Side-chain swaps in a minibinder against a MoaD/ThiS family protein

An arginine projects from a strand of the target, a MoaD/ThiS family protein from the Terrabacteria group, into a cluster of acids and tyrosines on an 89-residue minibinder. All structures here are modeled, so every effect on binding is a prediction rather than a measurement.

Target: MSRVRIPPTLRAETAGEREVEASGRTVRELLDDLMGRFPALRGQLLEDDDLAPFVNVYVEGEDVRTRDGLDTPVDERSQVILLPAMAGG

Starting binder: SLLEKARKKYGMNFEISADEIVYLYLRKKKGKFDVNDVKKEILKLMSKVSKEVFEEYVREDYGNYFSKKEIKEIADVFEKVTKEYLKEQ

Predicted structure:
């Protein structure tokens, strides 16, 4: 399972958790797992089935938008950071 | 600790503001982010916090996501942008 850091602005939607573990082999699958457990996250993380412009996802320090986006691969040791996108992507 | 005092004094705004510096670091590595895009209230709050307190926050909250070298680099970004903000006051 991958470890996902939750930014402060989303912690109300994850019952106050700063980190949650998620299952999946891509960023999409990780986010789907998170949203299955925390449904209120969907409107915060996705817009029209794409990553919402208000949030950035970093996998091992790299912005997924510069890689394969939601199809970016992850493994059990991947560390994922969700960050608010103040200036956009 | 001084970190705990900062958390209590500024609440979630401390964490939000500190995370914006981490985001600035990540965007600067790609050459895509200008410090002038960071809101002044973020820099104002961060200027009231020492580099040591900020670095301790990053180590505590991001230690699983960044190397020790990267944490030092993030703290250097903090120092640069807060010093430049203070010079403009």
């Amino acid at each position: 399972m991958s470890r996902v850091r939750i930014p402060p602005t989303l912690r109300a939607e994850t019952a106050g958790e700063r980190e949650v573990e998620a299952s999946g082999r891509t960023v999409r699958e990780l986010l789907d797992d998170l949203m299955g457990r925390f449904p209120a996250l969907r409107g915060q993380l996705l817009e029209d089935d794409d990553l919402a412009p208000f949030v950035n996802v970093y996998v091992e320090g790299e912005d997924v938008r510069t890689r394969d986006g939601l199809d970016t691969p992850v493994d059990e040791r991947s560390q994922v950071i969700l960050l608010p996108a103040m200036a956009g992507g | 600790s001084l970190l705990e005092k900062a958390r209590k004094k500024y609440g979630m705004n401390f964490e939000i503001s500190a995370d914006e510096i981490v985001y600035l670091y990540l965007r600067k590595k790609k050459g895509k982010f200008d410090v002038n895009d960071v809101k002044k209230e973020i820099l104002k709050l961060m200027s009231k916090v020492s580099k040591e307190v900020f670095e301790e926050y990053v180590r505590e909250d991001y230690g699983n996501y960044f190397s020790k070298k990267e944490i030092k680099e993030i703290a250097d970004v903090f120092e640069k942008v807060t010093k430049e903000y203070l010079k403009e006051q």

That arginine is target R5. The binder faces it and its neighbors mainly with helix 2, helix 4 and the following loop. Every swap is on the binder, and each trial is compared with the reference, the best design so far.

Y62 on helix 4 hydrogen-bonds to target R5 and rests against target R5 and I81. What does Y62W do?

Prediction: The swap is tolerated, without displacing the reference. Tryptophan keeps both neighbors but loses the hydrogen bond. New packing along helix 2 may offset the polar contacts lost here and elsewhere.

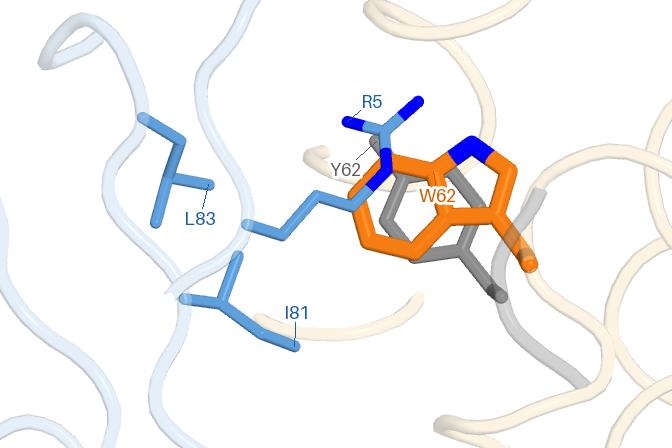
Y62W, with the old side chain gray, the new one orange, and target R5, I81 and L83 blue. Here and below, any dashes link polar atoms that lie close in one sampled model; only those that persist from model to model count as bonds in the text.

What follows from R27Q, on helix 2, where the arginine only grazes target G89?

Prediction: Binding is about the same, and the reference stays. Glutamine just brushes target Y58, suggesting that this position contributes little with either side chain.

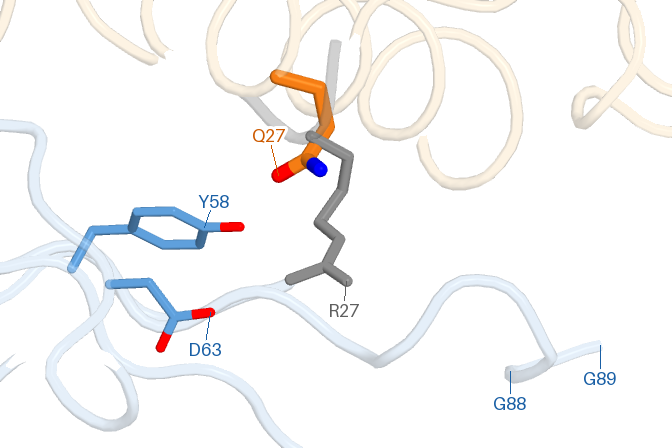
R27Q beside target Y58, D63, G88 and G89.

D19 on helix 2 forms a salt bridge with target R5, and loop residue N64 makes a backbone hydrogen bond to target Q79. How do D19V and N64Y fare together?

Prediction: Binding is far weaker, and the binder has no reliable placement. Removing an acid from beside the arginine is a plausible cause, though either swap could be responsible.

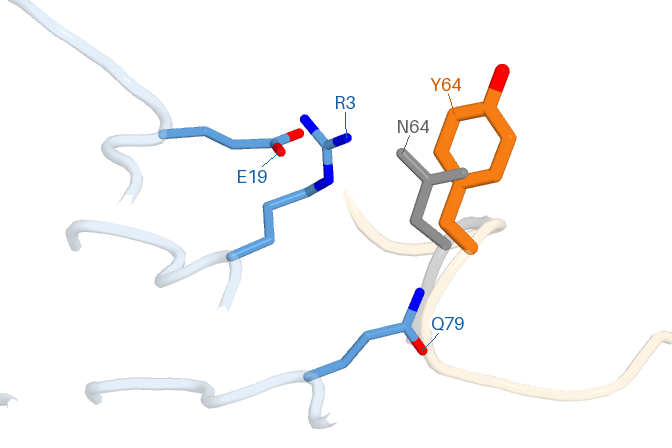
N64Y laid onto the reference pose, with target R3, E19 and Q79.

Y23 on helix 2 hydrogen-bonds to target N56 and touches Y58 and L83. Binder loop residue Y65 lies across target R5, E19 and Q79 through I81, hydrogen-bonding to the first two. What about Y23W with Y65A?

Prediction: The pair is tolerated but not adopted. Tryptophan keeps only target L83, alanine keeps only target I81, and binder E15 loses its salt bridges. The contacts do not explain why so much loss costs so little.

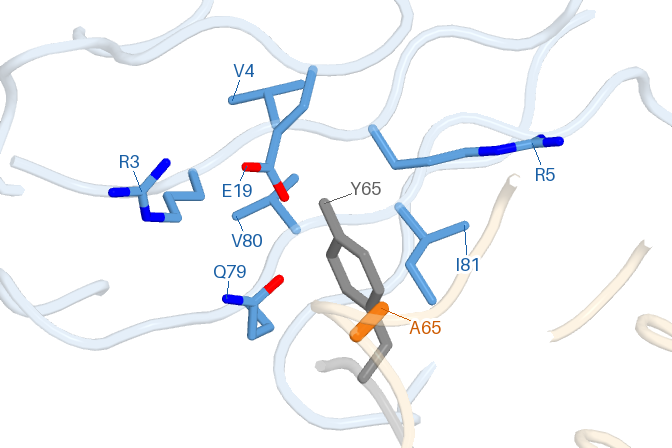
Y65A among target R5, E19, Q79, V80 and I81.

D61 on helix 4 pairs with target R5 and R18. What happens when D61Y accompanies Y65L, which replaces the loop tyrosine lying across the target's strands?

Prediction: This combination is very damaging, leaving no dependable bound arrangement. Changing two neighbors of target R5 at once may be too disruptive, but neither swap can be blamed alone.

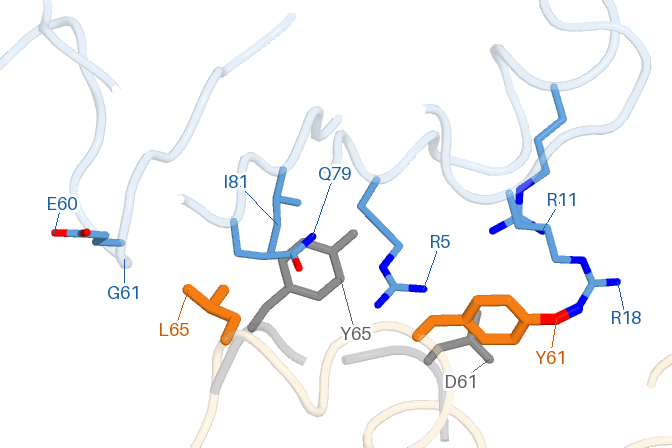
Y65L and D61Y with target R5, R11, R18, Q79 and I81.

L26 on helix 2 leans on target Y58. How does L26W affect binding?

Prediction: It diminishes binding, and the binder's position becomes uncertain. The bulky indole probably does not fit the space that leucine occupies.

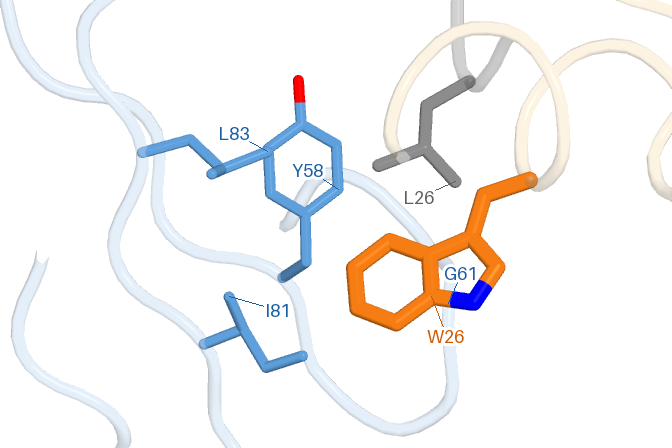
L26W near target Y58, G61, I81 and L83.

E20 on helix 2 touches target M86, while binder Y62 meets target R5 and I81. What comes of E20F plus Y62D?

Prediction: Binding is weaker, with no trustworthy pose to inspect. Aspartate would put a charge where a ring covered the nonpolar target I81, a likely cost, although the new phenylalanine may also contribute.

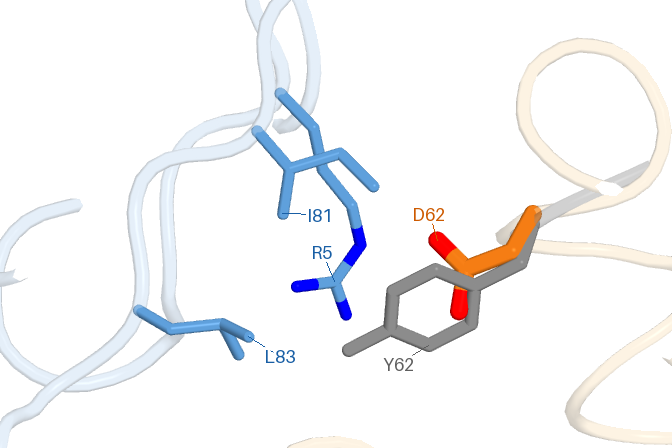
Y62D laid onto the reference pose, with target R5, I81 and L83.

Y23 contacts target N56, Y58 and L83, and binder D61 bridges target R5 and R18. What if they are swapped as Y23K and D61N?

Prediction: Binding is greatly diminished, and no clear docking emerges. Adding a positive charge while removing a negative one may sit badly with this arginine-rich surface, as may losing the ring.

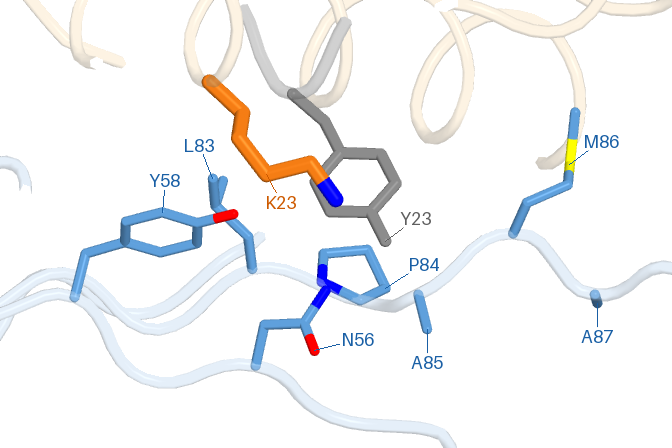
Y23K with target N56, Y58, L83 and M86.

R7 on helix 1 lies near the like-charged target R18, and binder N64 has its backbone bond to target Q79. Where do R7Y and N64D lead?

Prediction: The pair is damaging. Tyrosine removes the apparent repulsion and scarcely reaches target R18, while aspartate gains a salt bridge with target R3. Binder Y65 loses its packing against target E19, but the contacts give no clear explanation.

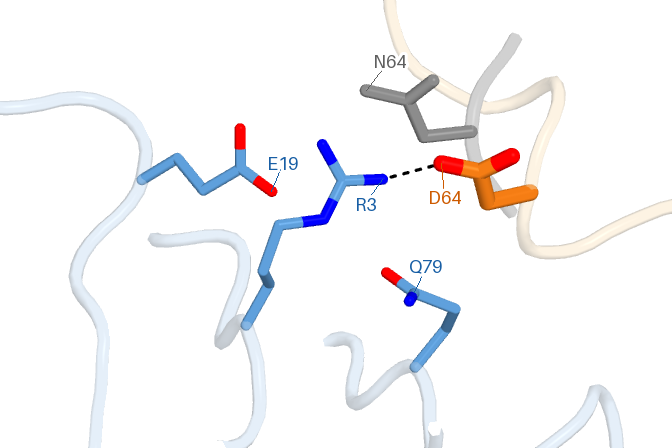
N64D beside target R3, E19 and Q79.

How does R7Y, again near target R18, fare with D19P, which replaces an acid paired with target R5?

Prediction: Weaker binding results, without a reliable pose. Proline cannot form the salt bridge and may distort helix 2, though its effect is not separated from that of R7Y.

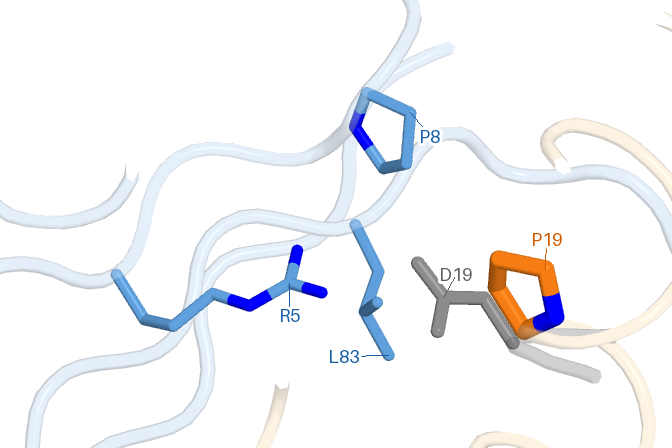
D19P with target R5, P8 and L83.

Y62 and Y65 both hydrogen-bond to target R5 and cover target I81. What happens when Y62F and Y65F remove their hydroxyls?

Prediction: Binding is stronger, and this design becomes the reference. F62 touches target R5, I81 and now L83, while F65 extends its packing to target R3 and V4. Binder E60 gains a salt bridge with target R18 as binder E15 loses its own. Plain rings may settle better on this partly nonpolar patch, but the credit belongs to the pair.

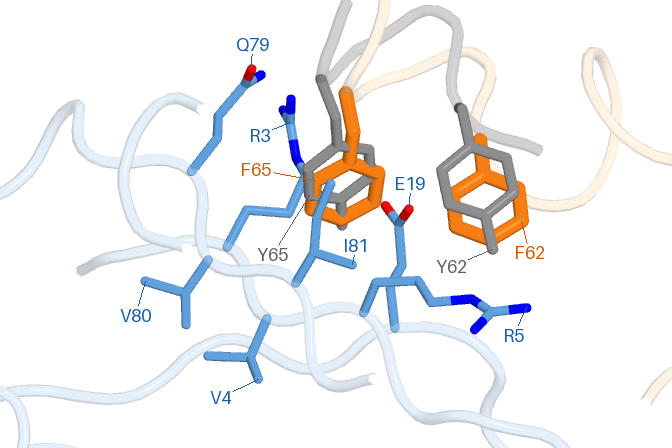
Y65F and Y62F against target R3, V4, R5, E19, Q79 and I81.

What does E20A do alone, shortening the helix 2 glutamate that lies against target M86?

Prediction: It boosts binding and is carried forward. Alanine still touches target M86, although binder Y23 slips off target L83. A small, helix-favoring methyl group probably suits the methionine better than a carboxylate does.

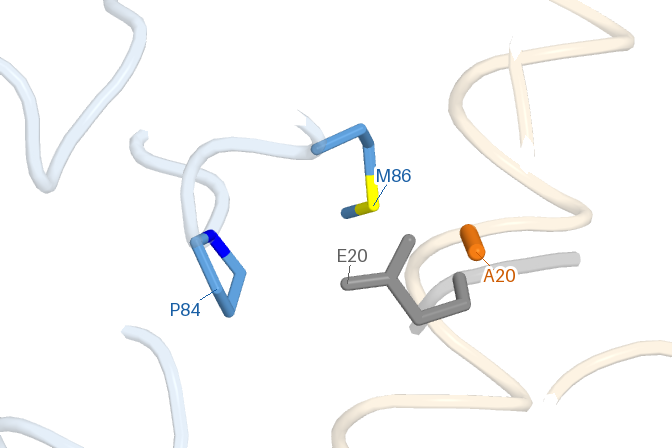
E20A beside target P84 and M86.

D19 now touches target L83 and P84 besides pairing with R5, and binder E60 on helix 4 pairs with target R18. What is the effect of D19V with E60Y?

Prediction: The swaps are severely damaging, and the complex has no well-defined arrangement. Both remove an arginine's acidic partner. Every replacement of D19 has fared poorly, which suggests that it matters, though it has always changed alongside another residue.

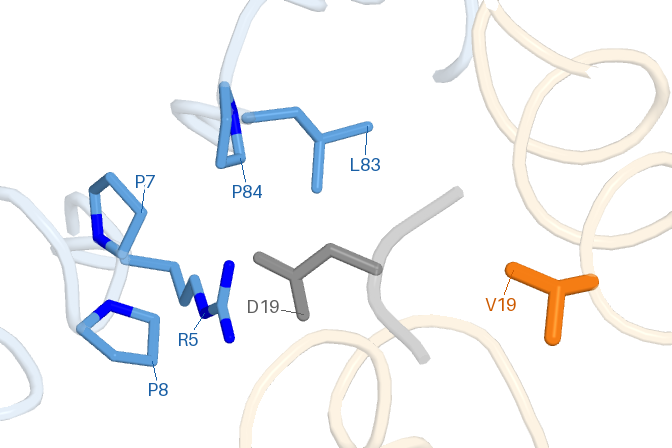
D19V laid onto the reference pose, with target R5, P8, L83 and P84.

Y57 on helix 4 hydrogen-bonds to target R5, and binder F65 spreads over target R3, V4, R5, E19, Q79 and I81. What about Y57F with F65L?

Prediction: Together they diminish binding. F57 hardly reaches the arginine, and leucine keeps only target R5 and Q79. The missing hydroxyl, the reduced cover over the strands, or both could account for it.

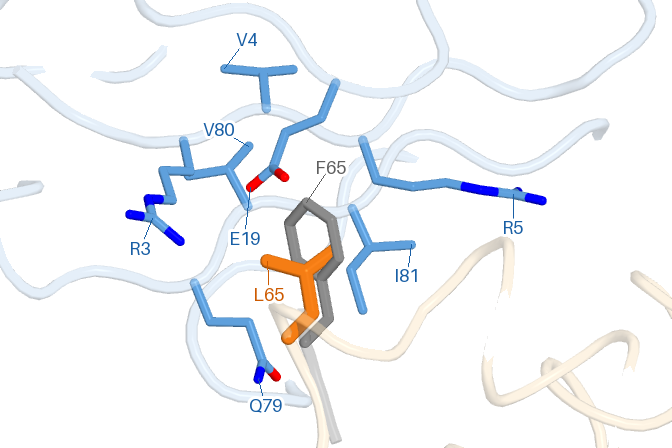
F65L among target R3, V4, R5, E19, Q79 and I81.

I16 on helix 2 rests on target T9, while binder D61 now pairs with target R5, R11 and R18. How do I16D and D61E compare with the reference?

Prediction: Binding comes out weaker. Glutamate preserves those salt bridges, whereas aspartate only skims target P8, T9 and M86. Lost nonpolar packing at position 16 seems the likelier cause.

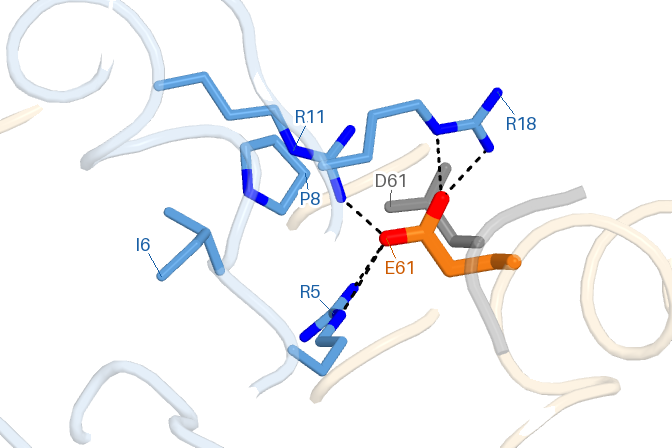
D61E with target R5, P8, R11 and R18.

I42 on helix 3 makes only glancing contact with target M86, and binder D61 sits among the target's arginines. What do I42H and D61Y bring?

Prediction: The pair is advantageous and enters the reference. Histidine makes no lasting target contact. Y61 lies against target R11 and R18 and makes a backbone hydrogen bond to R5, while binder E15 regains its salt bridge with target R11. Aromatic rings can pack well on arginines, so Y61 is the likelier contributor, though it is not isolated. Its poor showing alongside Y65L suggests that its surroundings matter.

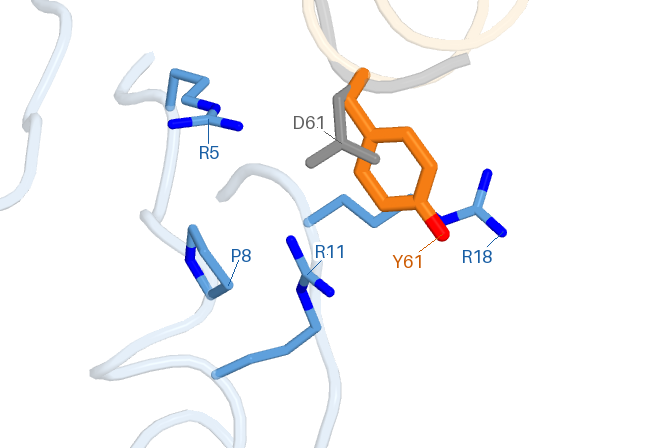
D61Y with target R5, P8, R11 and R18.

I16 touches target T9, whereas binder K40 on helix 3 has no consistent target partner. What results from I16Y and K40S?

Prediction: Binding is much weaker. Tyrosine leaves target T9 for P84 and M86, hydrogen-bonding to the backbone of target A85, and serine stays out of contact. Binder Y61 loses its bond to target R5, so the larger residue at position 16 may shift the interface.

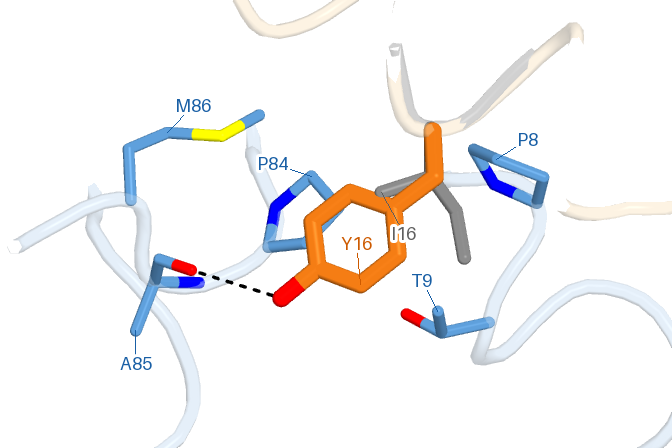
I16Y near target P8, T9, P84, A85 and M86.

The best design carries E20A, I42H, D61Y, Y62F and Y65F, and its predicted binding is far stronger than that of the start.

Final binder: SLLEKARKKYGMNFEISADAIVYLYLRKKKGKFDVNDVKKEHLKLMSKVSKEVFEEYVREYFGNFFSKKEIKEIADVFEKVTKEYLKEQ

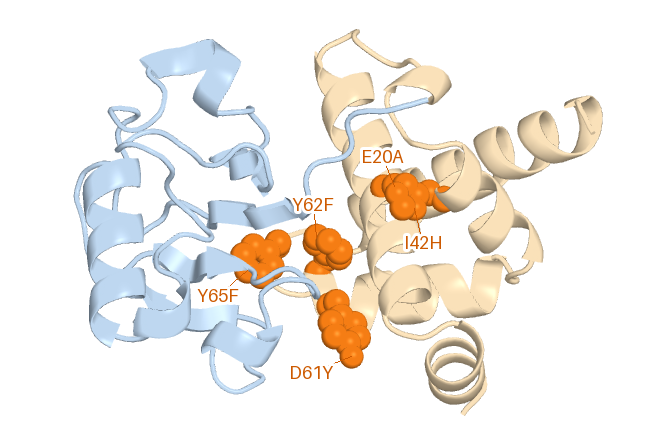
The final complex, with the target pale blue, the binder pale orange and side chains that differ from the start as orange spheres.

What does this target want from a binder? The predictions favor phenylalanines at binder positions 62 and 65, covering the strands around target R5 and I81. With those in place, they favor tyrosine at 61 against target R11 and R18. They also favor keeping polar partners for the arginines: binder D19 and Y57 for target R5, binder E15 for target R11, and binder E60 for target R18.

Along helix 2, the predictions prefer modest nonpolar side chains: isoleucine at 16 on target T9, alanine at 20 on target M86 and leucine at 26 on target Y58, plus a ring at 23 over target L83. They disfavor tryptophan at 26. On the less certain evidence of paired swaps, they also argue against replacing D19, or placing aspartate or tyrosine at 16, lysine at 23, aspartate at 62 or leucine at 65.